# Lecture notes: redesigning a minibinder for a TNase-like domain

The target is a TNase-like domain-containing protein from Chitinibacteraceae; the sequence shown may be one domain of it.

Target sequence: MLAAGQSLQGTVVGIADGDTITLLDADRREYRLRLAFIDAPEKAQPYGNAAKQHLSDRVYRRTVDAEVVDVDRYRRGVALVRLDGEDINHAQVKAGLAWHYTRYADKQPRGDFDAYTAAQQAARDGRLGLWQQPGAEPPWDFRRNKRTAE

Starting binder: DFLDEFNLSPDQVRQYRRTLNRMVRLMKSGKMSYDAADDYGEDLPEELGVDDEEFLDKFFERFNELVDQ

Co-folded model of the target and the binder:
Amino acid sequence: MLAAGQSLQGTVVGIADGDTITLLDADRREYRLRLAFIDAPEKAQPYGNAAKQHLSDRVYRRTVDAEVVDVDRYRRGVALVRLDGEDINHAQVKAGLAWHYTRYADKQPRGDFDAYTAAQQAARDGRLGLWQQPGAEPPWDFRRNKRTAE
Amino acid sequence: DFLDEFNLSPDQVRQYRRTLNRMVRLMKSGKMSYDAADDYGEDLPEELGVDDEEFLDKFFERFNELVDQ
């Protein structure tokens, strides 16, 4: 029953990976949320566990606000997630634990696009998280390379 | 099932079924993320030679049904 433009508030009761959470609202409804405009390393990819852990350390069992910007084909809310006003999607990029996912940039507010671009560049310049790797592989390339290798 | 709507060759049907079954197995075992499923499925029309957006929608409807079983 999620819709684009919907706002949610609830407790984070699950962390699937560095960009996917489960939210439980006051009415005991569960929502699977995918953090909008970022792409965290896959589970089998270097820094996949670090990205998951960083998100968990920040939001697990905390009450967050989520703005649903889209609903995907798996009925997940693609969402901007905030904890006490802080943009958690941005925080993952800032820590070097997710990429700014510009594939859907036409749906991203311009101010957010610029902020996420700057955060990624700052994390890269600081060699934070995944940027410690020479030639870090983006998750979208990792997914394609793993498919073709198999 | 819905494949009759798209006039697929026997080879295309076999490729569709292999892809679908692999994706469902990987998803149910926790080895495939939804992001990976998206990328995998978005390439399928080109790989099969079926230039039809409705095919992709039907594919994912079927995928979701099988994952939910």

Every structure described here, and every gain, loss or tie, is a computational estimate and not a laboratory measurement.

## Step 1: D39R and L56A

The starting design served as the first incumbent, the best design so far. In binder helix 3, Asp39 formed salt bridges with target Arg103 and Arg143. In helix 4, Leu56 only grazed target Arg73. The mutations made these residues arginine and alanine.

The modelled interface improved, and both mutations were carried forward. Arg39 now lay against target Arg143 and Arg144, with its positive charge close to that of Arg144, while Ala56 touched nothing steadily. The contacts do not explain the gain, since salt bridges were given up for a crowd of like charges.

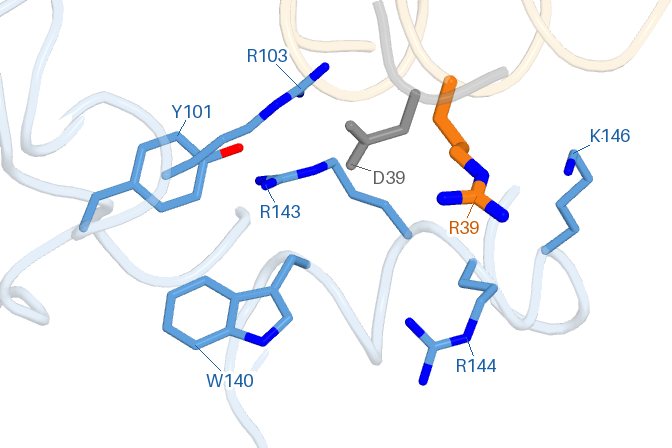
Close-up of D39R, with the old side chain in gray, the new one in orange and target residues, including Arg103, Arg143 and Arg144, in blue. These views use one predicted model apiece and draw its polar contacts as dashes; the text counts only contacts that most of the models share.

## Step 2: Y40W and G41L

In helix 3, the side chain of Tyr40 hydrogen-bonded to the backbone of target Lys146 and rested on that residue. Its neighbour Gly41 had no steady contact. Tryptophan and leucine replaced them.

Predicted affinity fell sharply, so the incumbent stood. Trp40 moved to target Arg147 and Leu41 to target Tyr74. Binder Arg39 lost its packing on Arg143, and Asn64 its hydrogen bond to the backbone of Arg73. The added bulk may have disturbed these neighbours, though the pair cannot be separated.

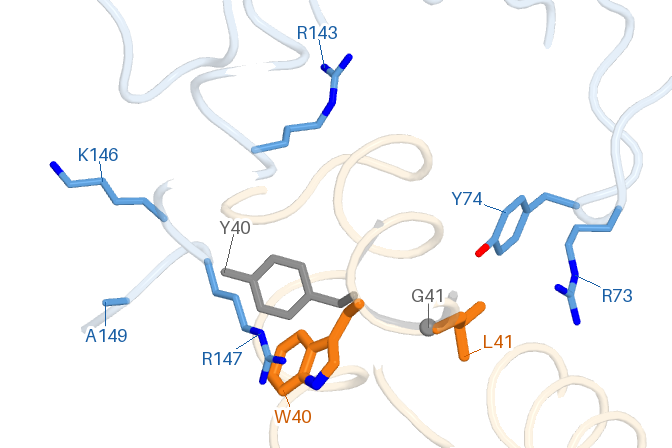
Close-up of Y40W and G41L, with target Arg73, Tyr74, Lys146 and Arg147 among the residues drawn.

## Step 3: M32L and Y40W

Met32, in a binder loop, touched nothing on the target. Tyr40 still held Lys146 as before. The mutations introduced leucine at 32 and tryptophan at 40.

The modelled interface deteriorated, and neither mutation was kept. Trp40 packed on target Arg147 and hydrogen-bonded to the backbone of Arg143, and binder Asp35, Asp43 and Glu47 all gained salt bridges to target arginines. With so much gained, the contacts leave the decline unexplained.

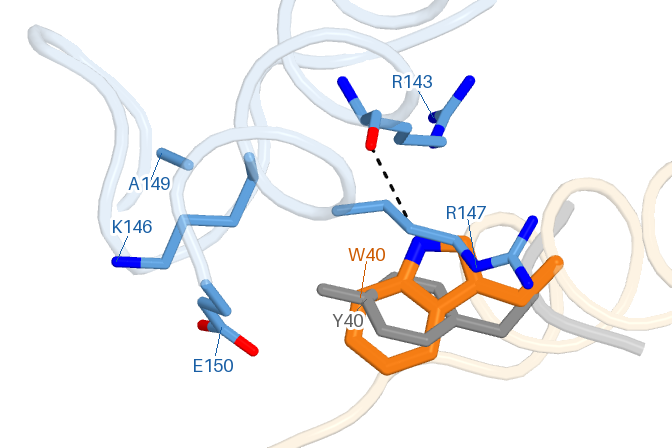
Close-up of Y40W, with target Arg143, Lys146 and Arg147 among the residues drawn.

## Step 4: R22Y and D43Q

Arg22, in helix 2, packed on target Glu150. Asp43, in helix 3, formed a salt bridge with target Lys146. They became tyrosine and glutamine.

Predicted affinity dropped a long way, and the incumbent was retained. The model no longer settled on a trustworthy placement, so no new contacts can be read. One plausible factor is that neutral glutamine cannot form a salt bridge with Lys146.

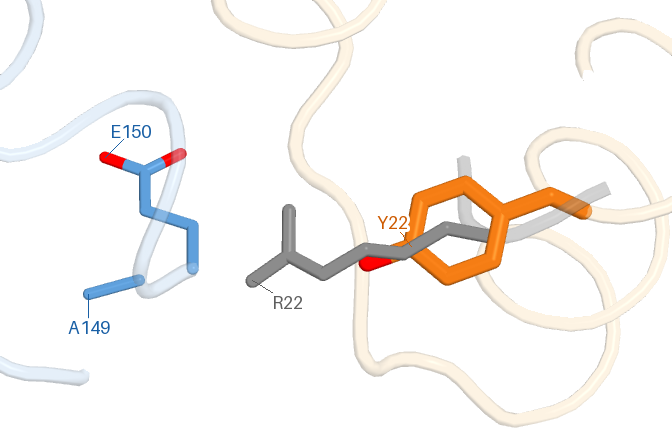
Close-up of R22Y, with target Ala149 and Glu150 drawn.

## Step 5: R22F, Y40N and F60W

Arg22 packed on target Glu150, Tyr40 engaged Lys146, and Phe60 in helix 4 packed on Arg73 and Tyr74. Phenylalanine, asparagine and tryptophan took their places.

Predicted affinity was essentially unchanged, and the incumbent stayed. The binder sat in a different pose: Phe22 lay against target Arg147 and Glu150, Asn40 packed on Arg143 and hydrogen-bonded to Arg147, and Trp60 kept to Arg73 and Tyr74. The new contacts may simply have offset the old ones.

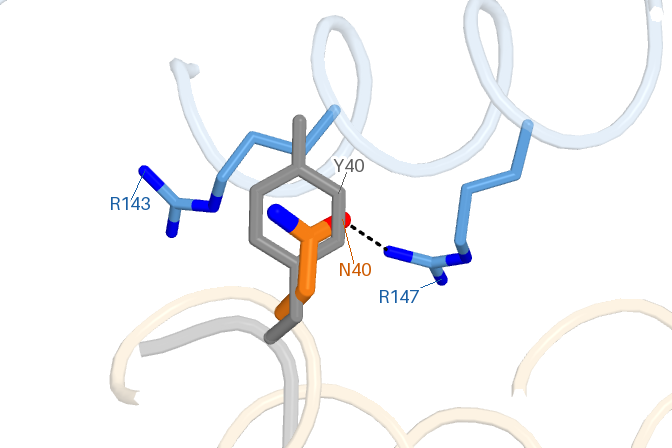
Close-up of Y40N, the old binder laid onto the new pose, with target Arg143 and Arg147 drawn.

## Step 6: G30Q, D43E and N64Y

The backbone of Gly30, in a loop, hydrogen-bonded to target Lys43. Asp43 bridged to Lys146, and the side chain of Asn64, in helix 4, hydrogen-bonded to the backbone of Arg73. The replacements were glutamine, glutamate and tyrosine.

The modelled interface deteriorated badly, leaving the incumbent in place. No reliable pose emerged. All three new side chains were larger than the old, so crowding is a reasonable suspicion, but no single mutation can be blamed.

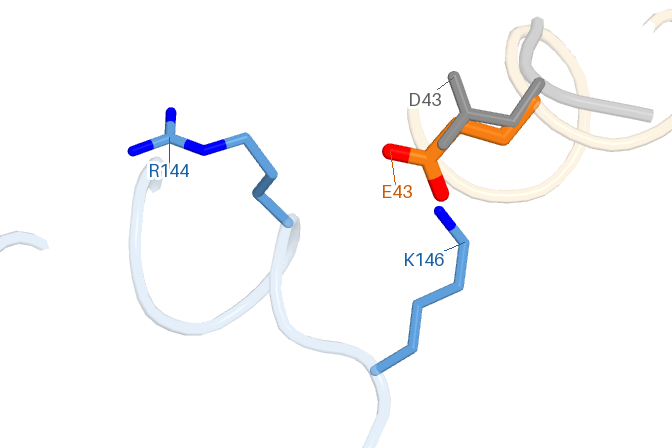
Close-up of D43E, the variant laid onto the earlier design's pose, with target Arg144 and Lys146 drawn.

## Step 7: S33A and N64F

Ser33, in a loop, hydrogen-bonded to target Glu42, and Asn64 held the backbone of Arg73. Alanine and phenylalanine replaced them.

Again predicted affinity fell far, and the incumbent was unchanged. The model gave no dependable arrangement. Neither new side chain can hydrogen-bond, which probably cost the interface both anchors.

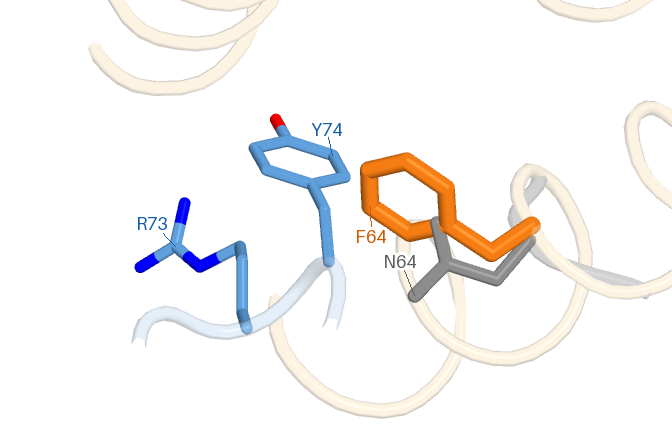
Close-up of N64F, the variant laid onto the earlier design's pose, with target Arg73 and Tyr74 drawn.

## Step 8: R22W, D35Y and D38W

Arg22 packed on target Glu150. In helix 3, Asp35 formed salt bridges with target Arg34 and Arg76 and packed on Arg143, despite target acids Asp19, Asp39 and Glu42 nearby. Asp38 bridged to Arg73, packed on Tyr74 and hydrogen-bonded to it through both backbone and side chain. The mutations made 22 and 38 tryptophan and 35 tyrosine.

A severe loss of predicted affinity followed, and none of the three was adopted. The binder's position could not be modelled with confidence. Removing two negative charges that faced arginines is the likeliest cause.

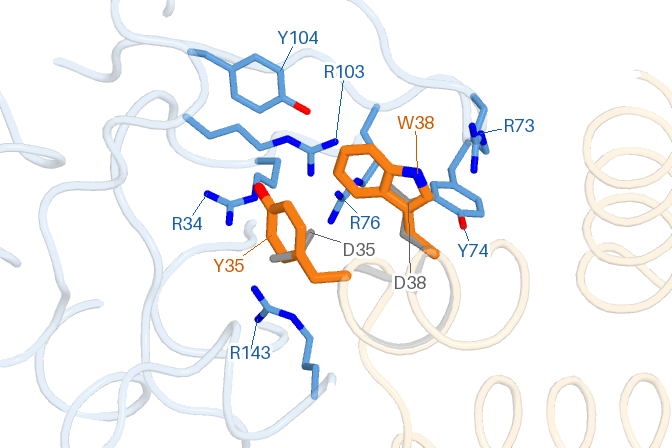
Close-up of D35Y and D38W, the variant laid onto the earlier design's pose, with target Arg34, Arg73, Tyr74 and Arg76 among the residues drawn.

## Step 9: A36N and D38W

Ala36, in helix 3, packed on target Arg143, and Asp38 kept its contacts with Arg73 and Tyr74. Asparagine and tryptophan came in.

The modelled interface was much worse, and the incumbent held. Once more the pose was too uncertain to interpret. Tryptophan carries no charge to pair with Arg73, which may account for part of the loss.

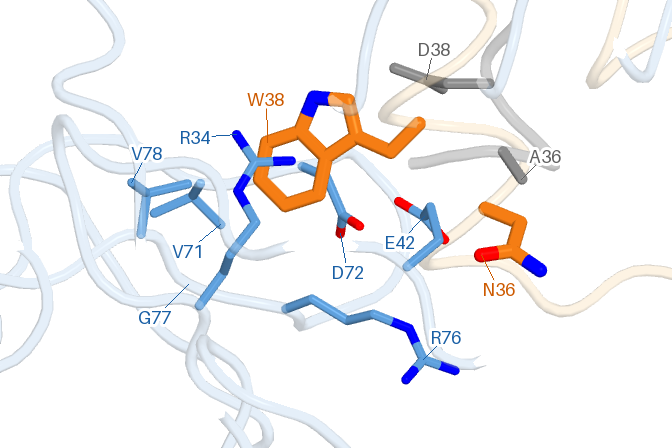
Close-up of D38W and A36N, with target Arg34, Glu42 and Arg76 among the residues drawn.

## Step 10: R22K and D38E

Both mutations preserved charge: lysine for Arg22, beside target Glu150, and glutamate for Asp38, beside Arg73 and Tyr74.

Predicted affinity nonetheless collapsed, and the incumbent remained. No credible pose was returned. Glutamate is longer than aspartate, so it may not have fitted the same close set of contacts.

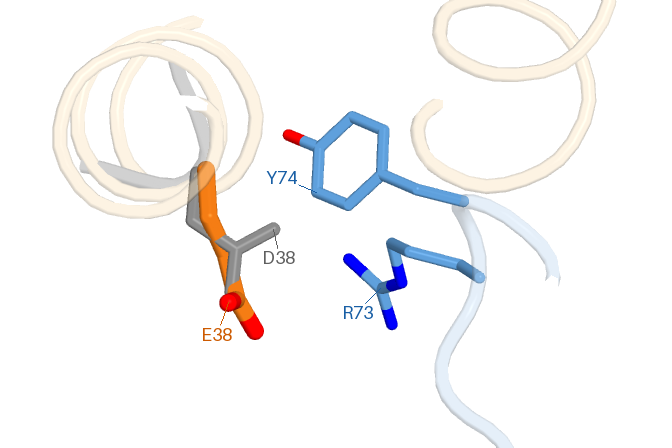
Close-up of D38E, with target Arg73 and Tyr74 drawn.

## Step 11: F6Y, G41L and F60A

Phe6, in helix 1, and Gly41 had no steady target contact, while Phe60 packed on Arg73 and Tyr74. They became tyrosine, leucine and alanine.

The modelled interface improved, and all three mutations joined the incumbent. Leu41 packed on target Tyr74, Ala60 kept only Arg73, and Tyr6 touched nothing. Elsewhere, Tyr40 shifted from Lys146 to Arg147, Glu42 lost its bridge to Arg73, and Glu47 and Asp57 gained bridges to Arg147 and Arg73. Those new charge pairs may have helped; the mutations' separate shares are unknown.

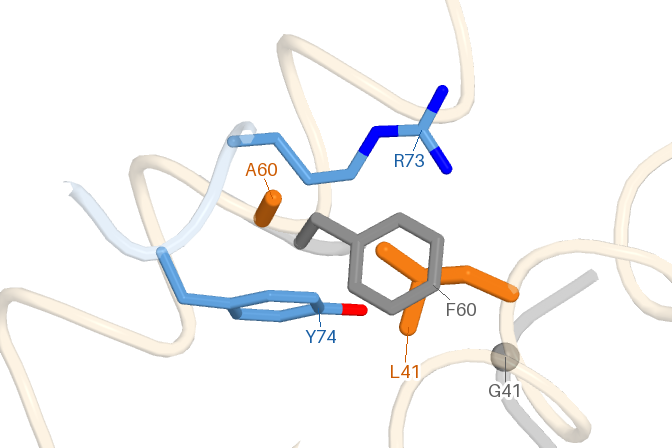
Close-up of F60A and G41L, with target Arg73 and Tyr74 drawn.

## Step 12: Q12K and Y40W

Gln12, in helix 2, made no steady contact. Tyr40 now packed on target Arg147 and hydrogen-bonded to Glu150. Lysine and tryptophan replaced them.

Predicted affinity rose, and both mutations were carried forward. Trp40 kept the packing on Arg147 but lost the hydrogen bond, Leu41 lost its packing on Tyr74, and Lys12 stayed clear of the target. Trp40 had also packed on Arg147 in steps 2 and 3, which both fared worse, so that contact alone cannot explain the gain.

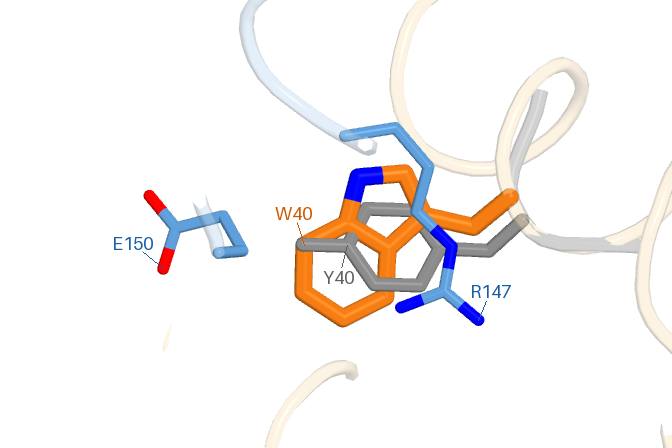
Close-up of Y40W, with target Arg147 and Glu150 drawn.

## Step 13: R17F, R22K and P45M

Arg17 and Pro45 were free of the target, while Arg22 now formed a salt bridge with Glu150. The new residues were phenylalanine, lysine and methionine.

Predicted affinity held level, and the incumbent was kept. Lys22 merely skimmed Glu150, but binder Glu53 gained a salt bridge with target Arg73, which may have compensated.

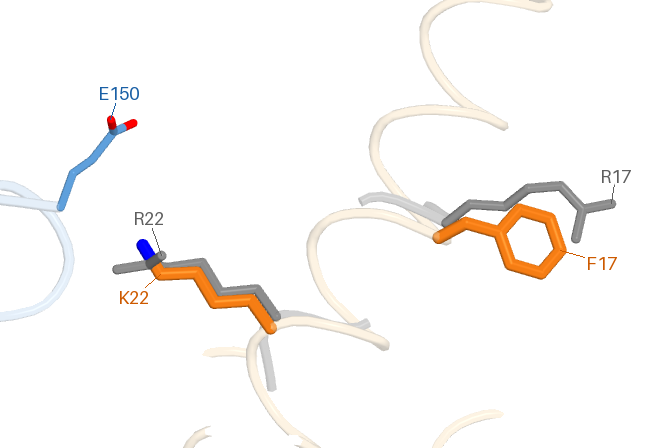
Close-up of R22K and R17F, with target Glu150 drawn.

## Step 14: E5K and M32L

Neither Glu5, in helix 1, nor Met32 met the target. Lysine and leucine were substituted.

No real change was predicted, and neither mutation was carried forward. Both new residues remained out of contact. Asp35 gained a salt bridge with target Arg143, and Trp40 a hydrogen bond to that residue's backbone, without a visible benefit.

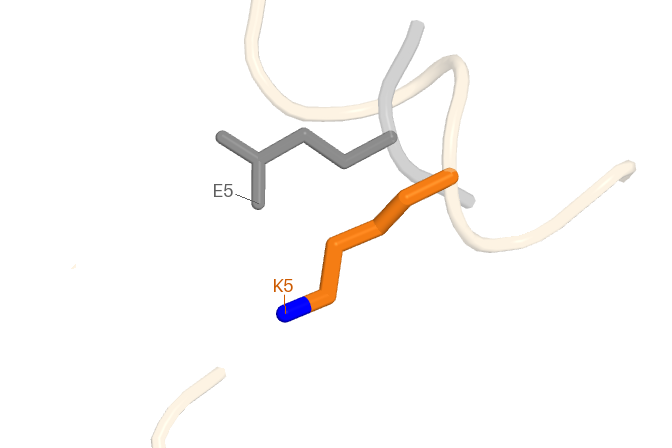
Close-up of E5K, with no target residue close enough to be drawn.

## Step 15: E5K, R22K and M27L

Arg22 bridged to target Glu150; Glu5 and Met27, the latter in helix 2, touched nothing. They became lysine, lysine and leucine.

The modelled interface was neither better nor worse, so the incumbent stood. Lys22 kept the salt bridge, as its positive charge would allow, and Tyr34 gained a hydrogen bond to target Arg32.

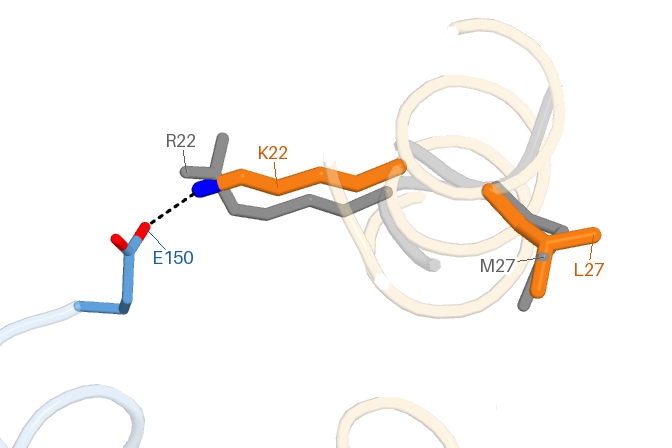
Close-up of R22K and M27L, with target Glu150 drawn.

## Step 16: Y34I and D57E

Tyr34, in helix 3, packed on target Arg32, Tyr74 and Arg76. Asp57, in helix 4, formed a salt bridge with Arg73. Isoleucine and glutamate replaced them.

Predicted affinity plunged, and the incumbent was untouched. The pose became unreliable. Isoleucine lacks the aromatic ring that tyrosine offered to this patch, a likely contributor, although D57E came with it.

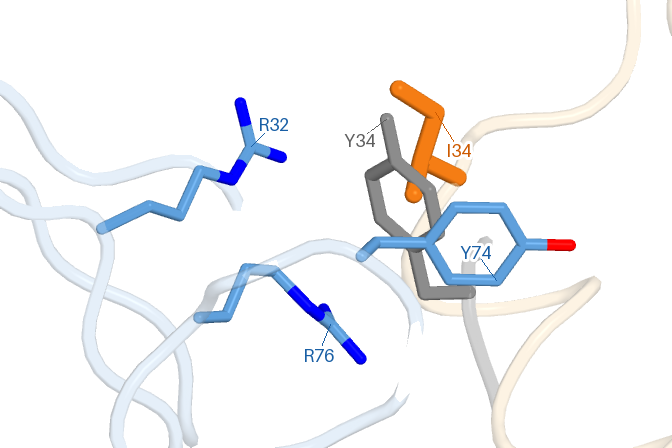
Close-up of Y34I, with target Arg32, Tyr74 and Arg76 drawn.

## Step 17: E5K, R22K and M32L

Only Arg22, bridged to target Glu150, had a contact to lose. Lysine went in at 5 and 22, leucine at 32.

The prediction was again a tie, and the incumbent stayed. Lys22 preserved the bridge, consistent with its charge, and Asp35 gained one to Arg143.

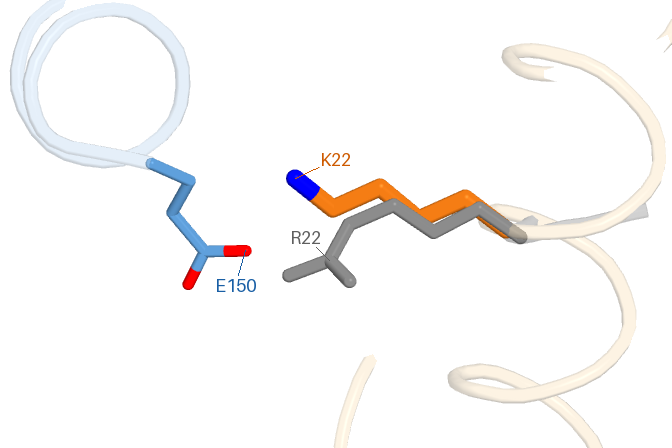
Close-up of R22K, with target Glu150 drawn.

## Step 18: M27L and D52S

Met27 and Asp52, the latter in a loop, were both away from the target. They became leucine and serine.

The modelled interface deteriorated, and neither mutation was retained. Tyr34 gained a hydrogen bond to Arg32 and Leu41 packed on Arg73, so the contacts offer no explanation.

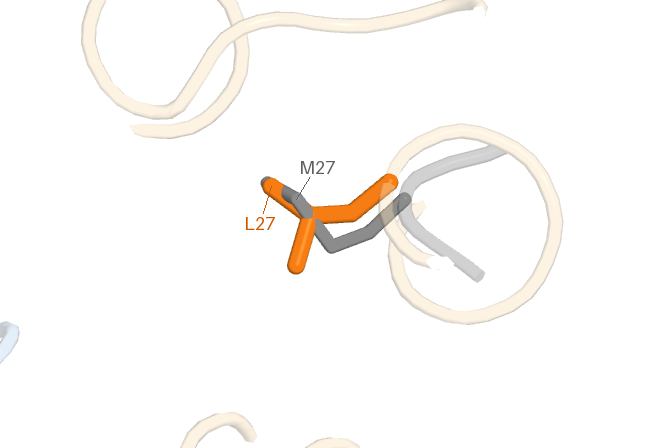
Close-up of M27L, with no target residue close enough to be drawn.

## Step 19: R39D and L41G

This pair restored the starting residues at two positions. Arg39 packed on target Arg143 and Arg144, and Leu41 lightly touched Arg73 and Tyr74.

Predicted affinity fell, and the incumbent kept Arg39 and Leu41. Asp39 formed salt bridges with Arg103, Arg143 and Arg144, yet Gly30 lost its backbone hydrogen bond to Lys43 and Asp38 its hydrogen bond to Tyr74. Those losses may have outweighed the new bridges.

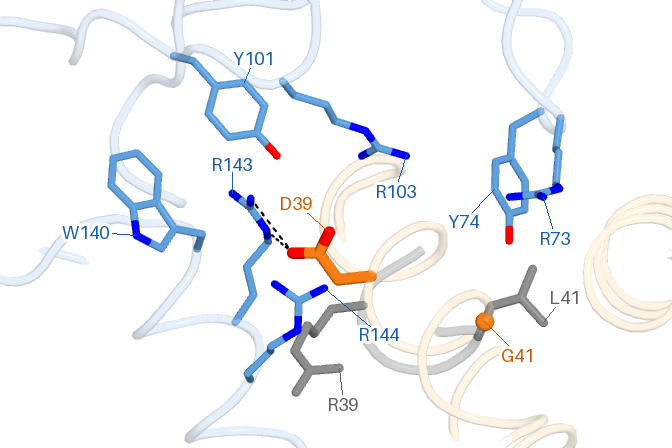
Close-up of R39D and L41G, with target Arg73, Tyr74, Arg103, Arg143 and Arg144 among the residues drawn.

## The overall best design

The best design was the one reached at step 12, carrying F6Y, Q12K, D39R, Y40W, G41L, L56A and F60A. Its predicted affinity was far above that of the starting binder.

Final binder: DFLDEYNLSPDKVRQYRRTLNRMVRLMKSGKMSYDAADRWLEDLPEELGVDDEEFADKFAERFNELVDQ

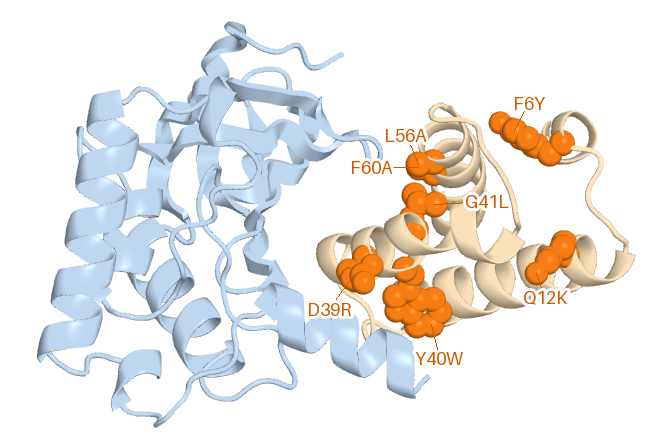
The whole final complex, with the target in pale blue, the binder in pale orange and the side chains that differ from the start as orange spheres.

## What this target wants from a binder

The predictions favor acidic side chains facing the target's many arginines. Asp38 is the clearest case: tryptophan and even glutamate failed there, though always with companion mutations. Asp35 and Asp43 also look worth keeping, on thinner evidence. Tyr34 appears to need its aromatic ring over Arg32, Tyr74 and Arg76, and small polar Ser33 and Asn64 seem valuable for their hydrogen bonds.

Position 22 faces Glu150 and suits a positive charge; lysine matched arginine in three later combinations. Position 39 breaks the acidic rule, since arginine was favored over aspartate in both directions, each time with a partner mutation. Position 40 depends on its surroundings: tryptophan lost twice, then won after the changes at 6, 41 and 60. Leucine at 41 and alanine at 60 were favored only as part of a group.

The predictions advise against neutral or bulky replacements at the acidic anchors, against large hydrophobic groups at 64, and against counting contacts as proof of a gain. Changes at 5 and 32, away from the target, brought no predicted benefit.